Changing a nanobody against a Streptomyces HAAS domain protein

The target is a HAAS signaling domain-containing protein from Streptomyces.

Target sequence: MGIESDQLVFDYLSRVGDLAQRRQLSSKARMGLVASLRDEIARQRKDGGADSPAAVRRILARLGPPDAVVSAVEDGGPALPGQRAVEEPGPWEAESRGGV

Starting nanobody, numbered sequentially rather than by an antibody scheme: QVQLQESGGGLVQTGGSLRLSCKASGRTSSIKIMAWSRQAPGKQREFVASILVPIGYPYYSGSVKGRFTVSRDNAKETVYLQMNDLKPEDSAVYYCAALRGGTVRVRESDVDYWGRGTQVTVSS

Here is the predicted structure of the unmutated complex.
Amino acid sequence: MGIESDQLVFDYLSRVGDLAQRRQLSSKARMGLVASLRDEIARQRKDGGADSPAAVRRILARLGPPDAVVSAVEDGGPALPGQRAVEEPGPWEAESRGGV
Amino acid sequence: QVQLQESGGGLVQTGGSLRLSCKASGRTSSIKIMAWSRQAPGKQREFVASILVPIGYPYYSGSVKGRFTVSRDNAKETVYLQMNDLKPEDSAVYYCAALRGGTVRVRESDVDYWGRGTQVTVSS
């Protein structure tokens, strides 16, 4: 377990955390995202017996760049106030009003 | 290109549990998000839960949060929905969905592939 491998993981997680904060993810979403990444990185390092910097880079590449990961969990979809008794809300899909 | 096959639906009593499975096949390497939606008779399809496949980050609608758990097994290319403390209002056809991009806050228009659905019926 080299210092370089641990530094790569730390840098990746720090970058994700910083981006998440700048994009104003809630504390719960930011902490959940970082925790999920930390757990998944740890699992892949142990499962592969892979602790070299090259192996860690491969793991991080499979997880994706920090901005892509943050974008995938960023608030931009329906925030469900669904408890609001919306009986027949519009479908998830737009009504073909020129939307996508 | 990608086919999704749901299973695990059925009849269960109020308070009971079911686990749904969705197996993906075909060109699955491009899938980044898997999701569950449901549609009850006379209602519009609604989002239930999603998971960011590479890292296992889950997201839930408010109506199922705390009762349902989404998970994945990447080796089996399968996503699960563990449904606990089931209520009659959870009765619906549950659909699996796959997205090649976007966010875990899934919009129906962003879904790339749909499954055929599996019926869940919760009786009192």

All structures and outcomes here come from computation, not from measurement.

1. The first round makes L52->M/R105->M, in the nanobody's CDR2 and CDR3. Predicted binding is weaker than for the starting design, which remains the template, the best design so far. M52 lies against target A72 as the leucine does. M105 still meets target D75, but its neutral side chain cannot form the arginine's salt bridge, and the binder shifts. The lost charge pair may contribute, although the effects of the two changes cannot be separated.

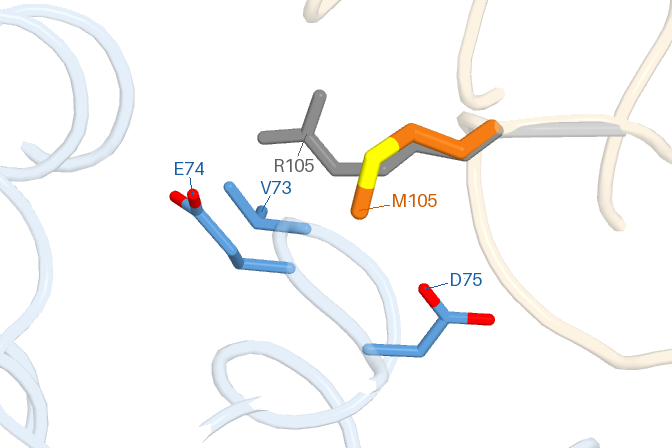
R105->M near target V73, E74 and D75, with the old binder laid onto the new pose, the old side chain gray, the new one orange and target residues blue. The close-ups each come from a single predicted structure, whose polar contacts are dashed; some don't hold up in repeat predictions, and the text doesn't count them.

2. G102->R, in CDR3, scores far below the template. The glycine only grazes target A72, and with arginine there the binder can no longer be placed reliably. Glycine takes little room and allows backbone angles that other residues resist, so the loop may need its small size or its flexibility.

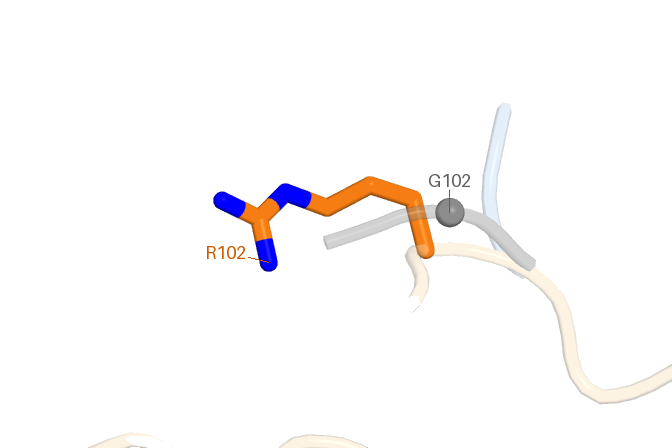
G102->R, with no target residue close enough to be drawn.

3. The CDR2 pair I55->H/Y57->L is predicted to be very damaging. In the template, I55 sits against target L37 and L63, while Y57 covers target G32, L33, S36 and V73, all in helices. The variant has no dependable pose from which to read contacts. A polar ring may suit the leucines poorly, and a leucine may fail to cover the surface under the flat tyrosine, but either change could be responsible.

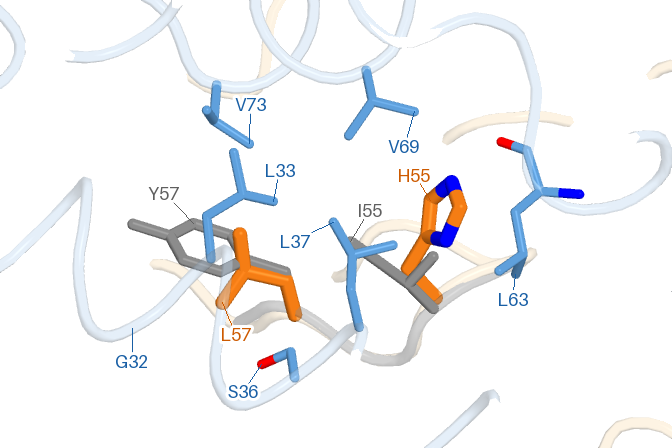
I55->H/Y57->L laid onto the template's pose, with target residues including G32, L33, S36, L37, L63 and V73.

4. S109->E, in CDR3, is predicted to be tolerated, scoring about level with the template. Neither serine nor glutamate keeps a consistent contact with the target. The pose moves and binder R105 gains a hydrogen bond to the backbone of target D75, but no clear benefit follows, and the change is not kept.

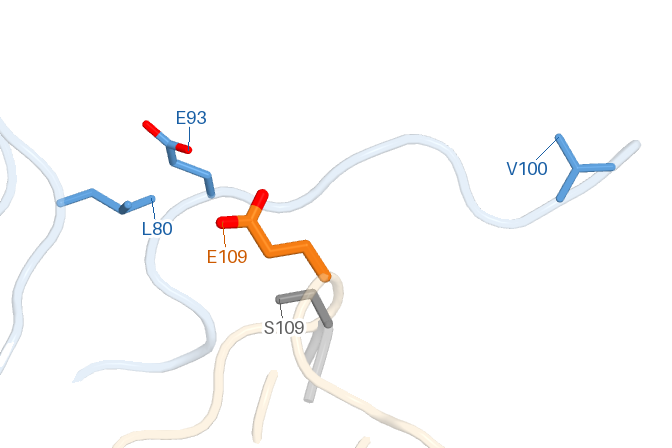
S109->E, shown with target L80, E93 and V100.

5. With V106->Y/E108->M in CDR3, predicted binding is weaker. Both original residues rest on target W92, near the end of the target chain. In the shifted pose M108 still does, whereas Y106 leaves the tryptophan and only brushes target P91. The larger ring may not fit where valine does, though the loss of the charge at 108 could also matter.

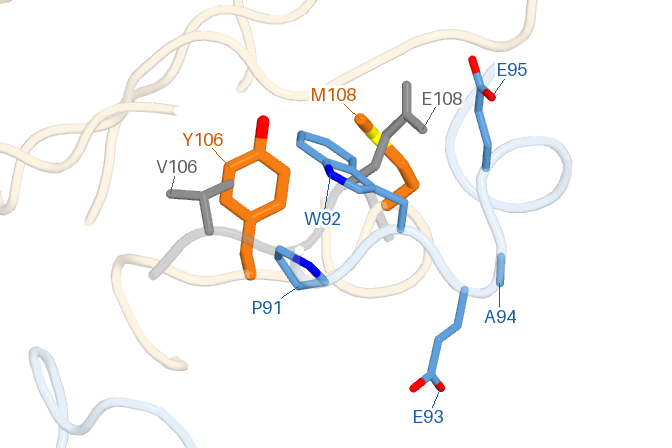
V106->Y/E108->M beside the target stretch from P91 to E95.

6. L52->S, in CDR2, is predicted to impair binding. Leucine lies against the methyl group of target A72, while the small, polar serine finds no lasting partner. As the binder moves, its I55 reaches target V69, and its T103 trades packing on A72 for hydrogen bonds to the backbone of target A72 and E74. These gains apparently do not repay the nonpolar contact lost around A72, and L52 stays.

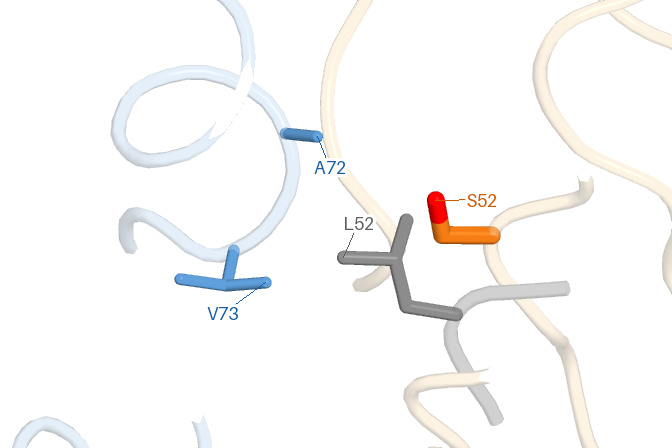
L52->S beside target A72 and V73.

7. Next comes P54->L/R105->N, in CDR2 and CDR3, and predicted binding is stronger. The proline only skims target E40, R62 and L63, whereas leucine settles against L63 in an adjusted pose. N105 stays against target D75, with a hydrogen bond replacing the salt bridge, so a positive charge is not essential here. The leucine pairing is a plausible source of the gain, but neither change is tested alone. Both enter the new template.

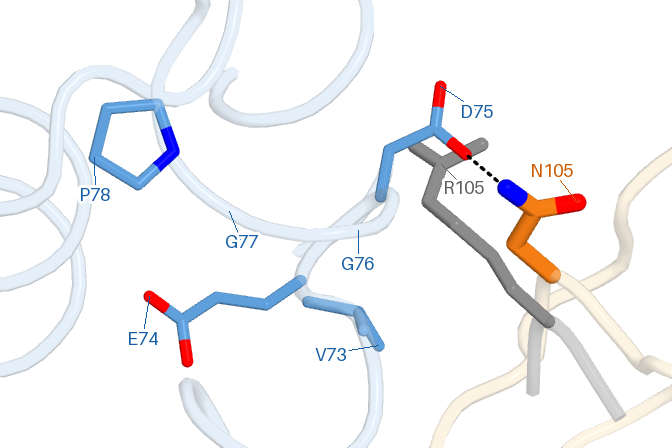
R105->N beside the target stretch from V73 to P78, including D75.

8. I55->M, in CDR2, scores far below this new template, in which I55 lies against target S36, L37 and E40 along one face of a helix. With methionine, the prediction settles on no trustworthy arrangement. Both residues are hydrophobic, which suggests that the longer, more flexible shape is the difficulty.

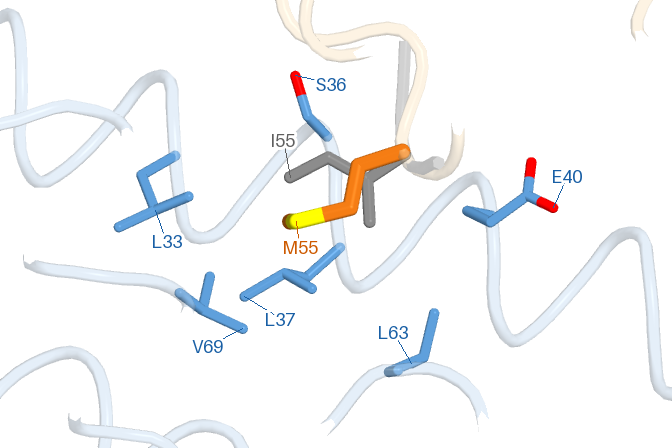
I55->M laid onto the template's pose, among target L33, S36, L37, E40, L63 and V69.

9. I55->S puts a small, polar residue at the same site and is predicted to impair binding severely. The binder's placement again becomes uncertain. Serine probably offers too little nonpolar surface to replace isoleucine against target L37, so simply shortening the side chain does not help.

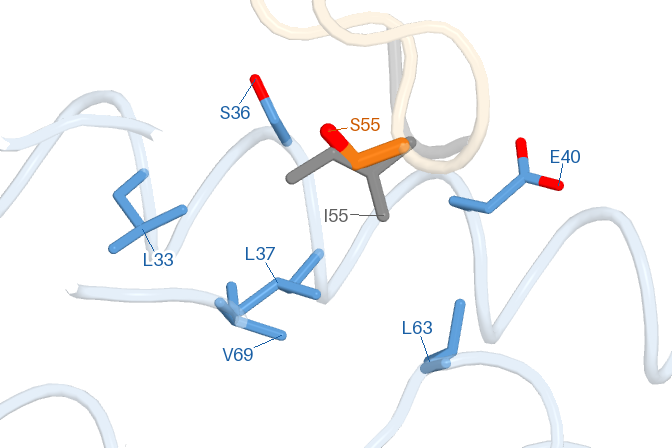
I55->S laid onto the template's pose, with target S36, L37, E40 and their neighbours.

10. With I55->L, predicted binding is much weaker, and no reliable pose replaces the isoleucine's fit against target S36, L37 and E40. Leucine has the same atoms but branches one carbon farther from the backbone. The site therefore seems sensitive to shape, perhaps preferring bulk close to the main chain. The template is unchanged.

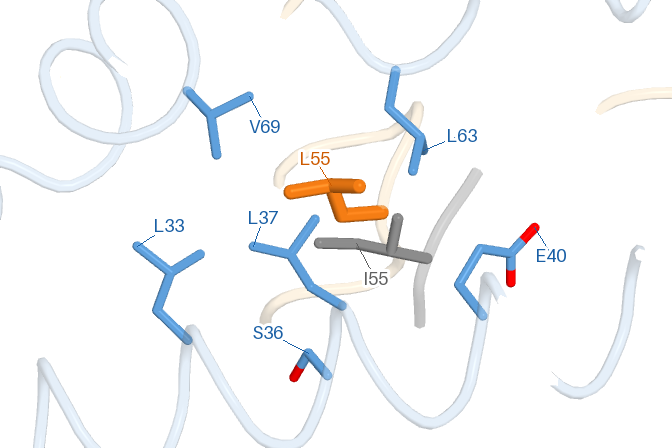
I55->L among target L33, S36, L37, E40, L63 and V69.

11. L52->F/Y57->F, both in CDR2, is predicted to be highly damaging. The binder shifts, and F52 touches target V73 as well as A72. F57 keeps target G32, L33 and V73 but no longer meets S36. The bulkier residue at 52 might displace the loop, or the tyrosine's hydroxyl might matter, but these modest contact differences do not explain so large a drop.

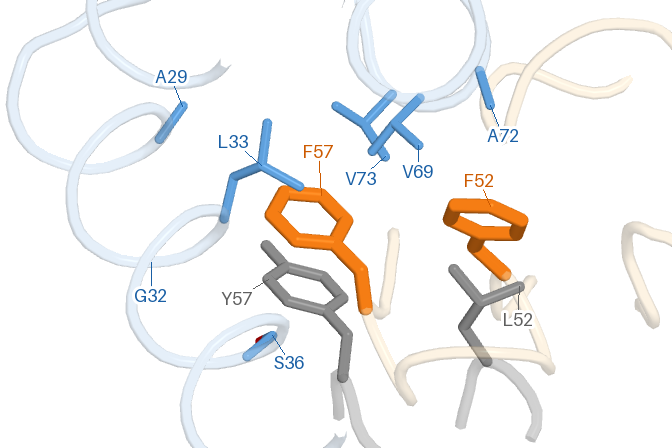
L52->F/Y57->F with target residues including G32, L33, S36, A72 and V73.

12. The CDR3 pair G102->Y/N105->L scores far below the template and leaves the binding pose unresolved. Leucine's side chain cannot reproduce the asparagine's hydrogen bond to target D75, and tyrosine adds a large ring where glycine just reaches target A72. The resemblance to round 2 suggests that position 102 dislikes bulk, although the change at 105 may share the blame.

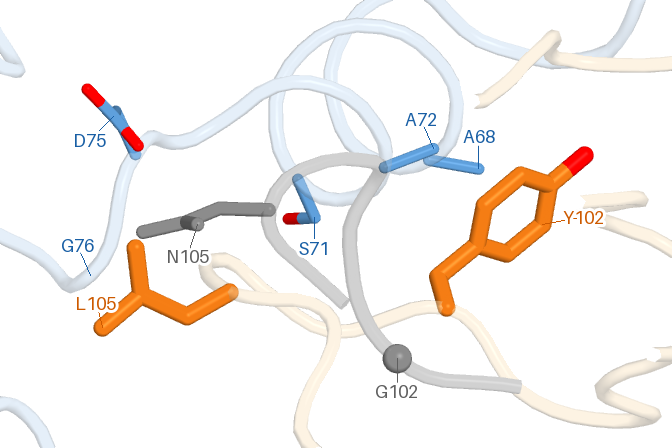
G102->Y/N105->L laid onto the template's pose, near target A68, S71, A72, D75 and G76.

13. L52->V weakens predicted binding. The shorter side chain loses target A72 and makes only glancing contact with V73 as the pose moves. Valine is still nonpolar, so this result and the serine of round 6 together suggest that the position needs leucine's reach. The template keeps L52.

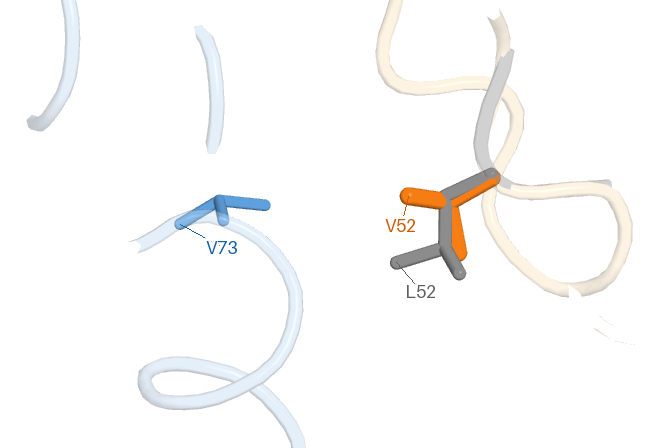
L52->V near target V73, with the old binder laid onto the new pose.

14. I55->P is predicted to improve binding. Proline keeps the isoleucine's contacts with target S36, L37 and E40, and the neighbouring binder residue L54 now also lies against E40. The proline ring holds nonpolar carbons close to the main chain and restricts its rotation, which may steady CDR2 in a shape that suits the helix. That reading also fits the losses with methionine, serine and leucine, all of which constrain the backbone less than isoleucine or proline. P55 joins the template.

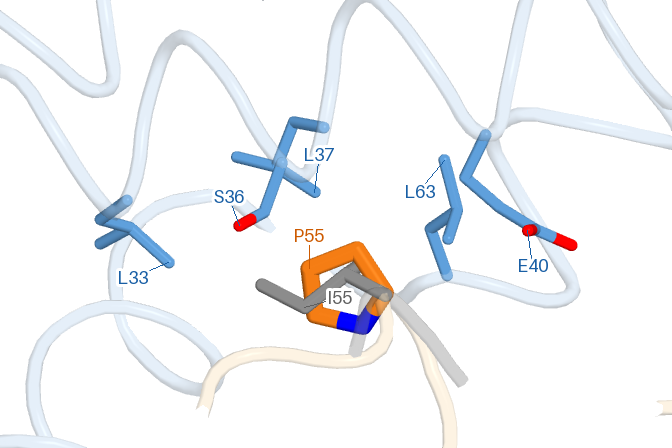
I55->P among target L33, S36, L37, E40 and L63, with the old binder laid onto the new pose.

15. After P55->A/T103->H, in CDR2 and CDR3, predicted binding is far weaker. In the shifted pose, A55 retains only target L37, and binder L54 loses target E40. H103 keeps the threonine's contact with target A72, extends to V73 and E74, and hydrogen-bonds to the E74 backbone. The losses in CDR2 may outweigh these additions, or histidine may itself pull the binder out of position. Extra contacts at one residue do not guarantee a better interface.

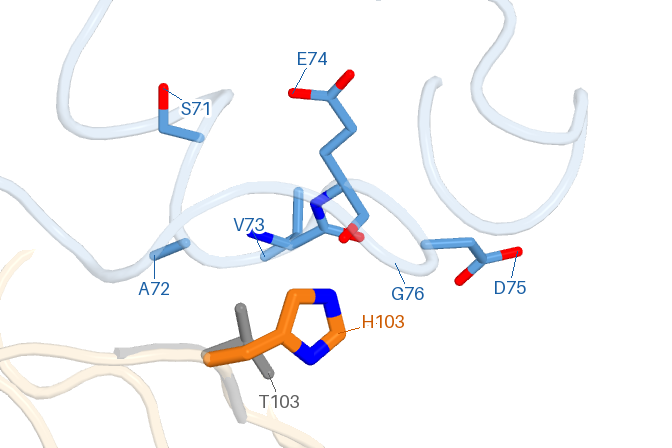
T103->H beside the target stretch from S71 to G76, with the old binder laid onto the new pose.

16. L54->I, in CDR2, scores below the template. Leucine spans target E40 and L63, whereas isoleucine loses E40 and scarcely reaches L63 once the binder has shifted. This position seems to want its branch farther from the backbone, the reverse of the preference at position 55.

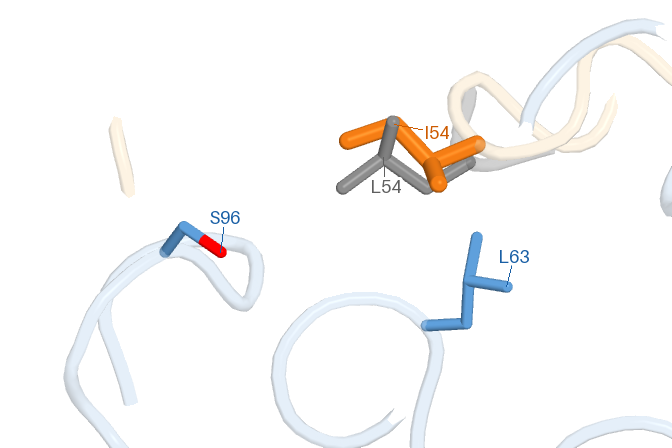
L54->I near target L63 and S96, with the old binder laid onto the new pose.

17. L54->W is predicted to impair binding greatly. The variant yields no convincing pose, so its contacts are unknown. The double ring is probably too large for the space that leucine occupies by target E40 and L63, and L54 is retained.

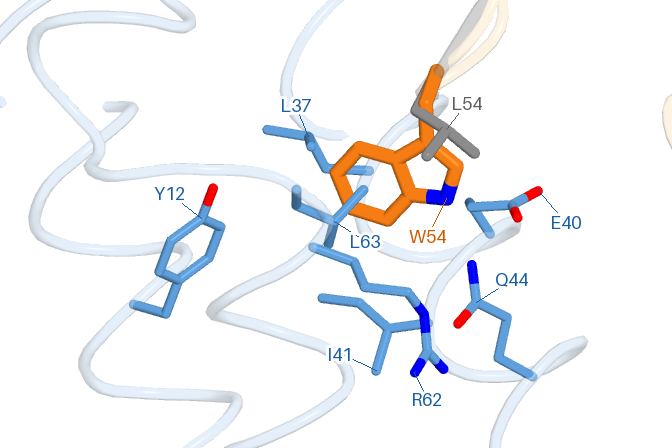
L54->W laid onto the template's pose, with target residues including L37, E40, Q44, R62 and L63.

The best design overall is the template from round 14, carrying P54->L/I55->P/R105->N. It scores far above the starting nanobody, and its interface is predicted with confidence.

Final sequence: QVQLQESGGGLVQTGGSLRLSCKASGRTSSIKIMAWSRQAPGKQREFVASILVLPGYPYYSGSVKGRFTVSRDNAKETVYLQMNDLKPEDSAVYYCAALRGGTVNVRESDVDYWGRGTQVTVSS

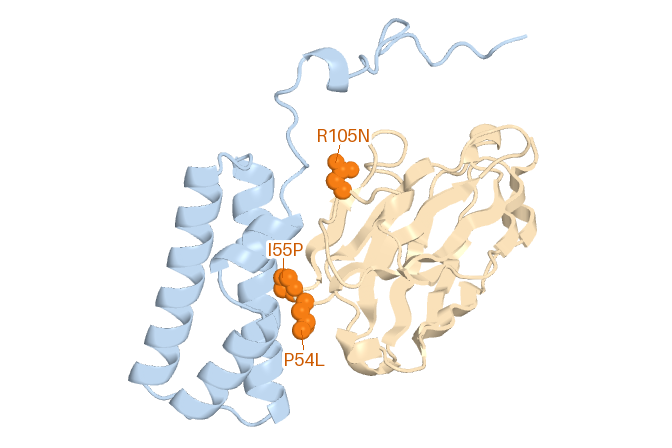
The whole final complex, with the target pale blue, the binder pale orange and the side chains of P54->L/I55->P/R105->N as orange spheres.

For this target, the predictions favor a CDR2 that fits closely against the helices through mostly nonpolar side chains. Leucine at binder position 52 reaches target A72, and leucine at 54 spans target E40 and L63. Position 55 does best with compact, rigid proline against target S36, L37 and E40, followed by isoleucine. Y57 covers target G32, L33 and V73 and is worth keeping, although its replacements are tested only alongside other changes.

In CDR3, the favored design keeps glycine at 102, rests T103 on target A72, and has V104 form a backbone-to-backbone hydrogen bond with A72 while touching target V73. A polar residue appears to suit 105, where asparagine bonds to the backbone of target loop residue D75 in the final model. The starting contacts with target W92 and the salt bridges to target E40 and D75 are absent from the final interface, so they appear dispensable.

The predictions argue against large residues at binder position 102, shorter ones at 52, isoleucine or tryptophan at 54, and methionine, serine or leucine at 55. They favor a precise shape over hydrophobicity alone, since even exchanging leucine and isoleucine at 54 or 55 weakens predicted binding.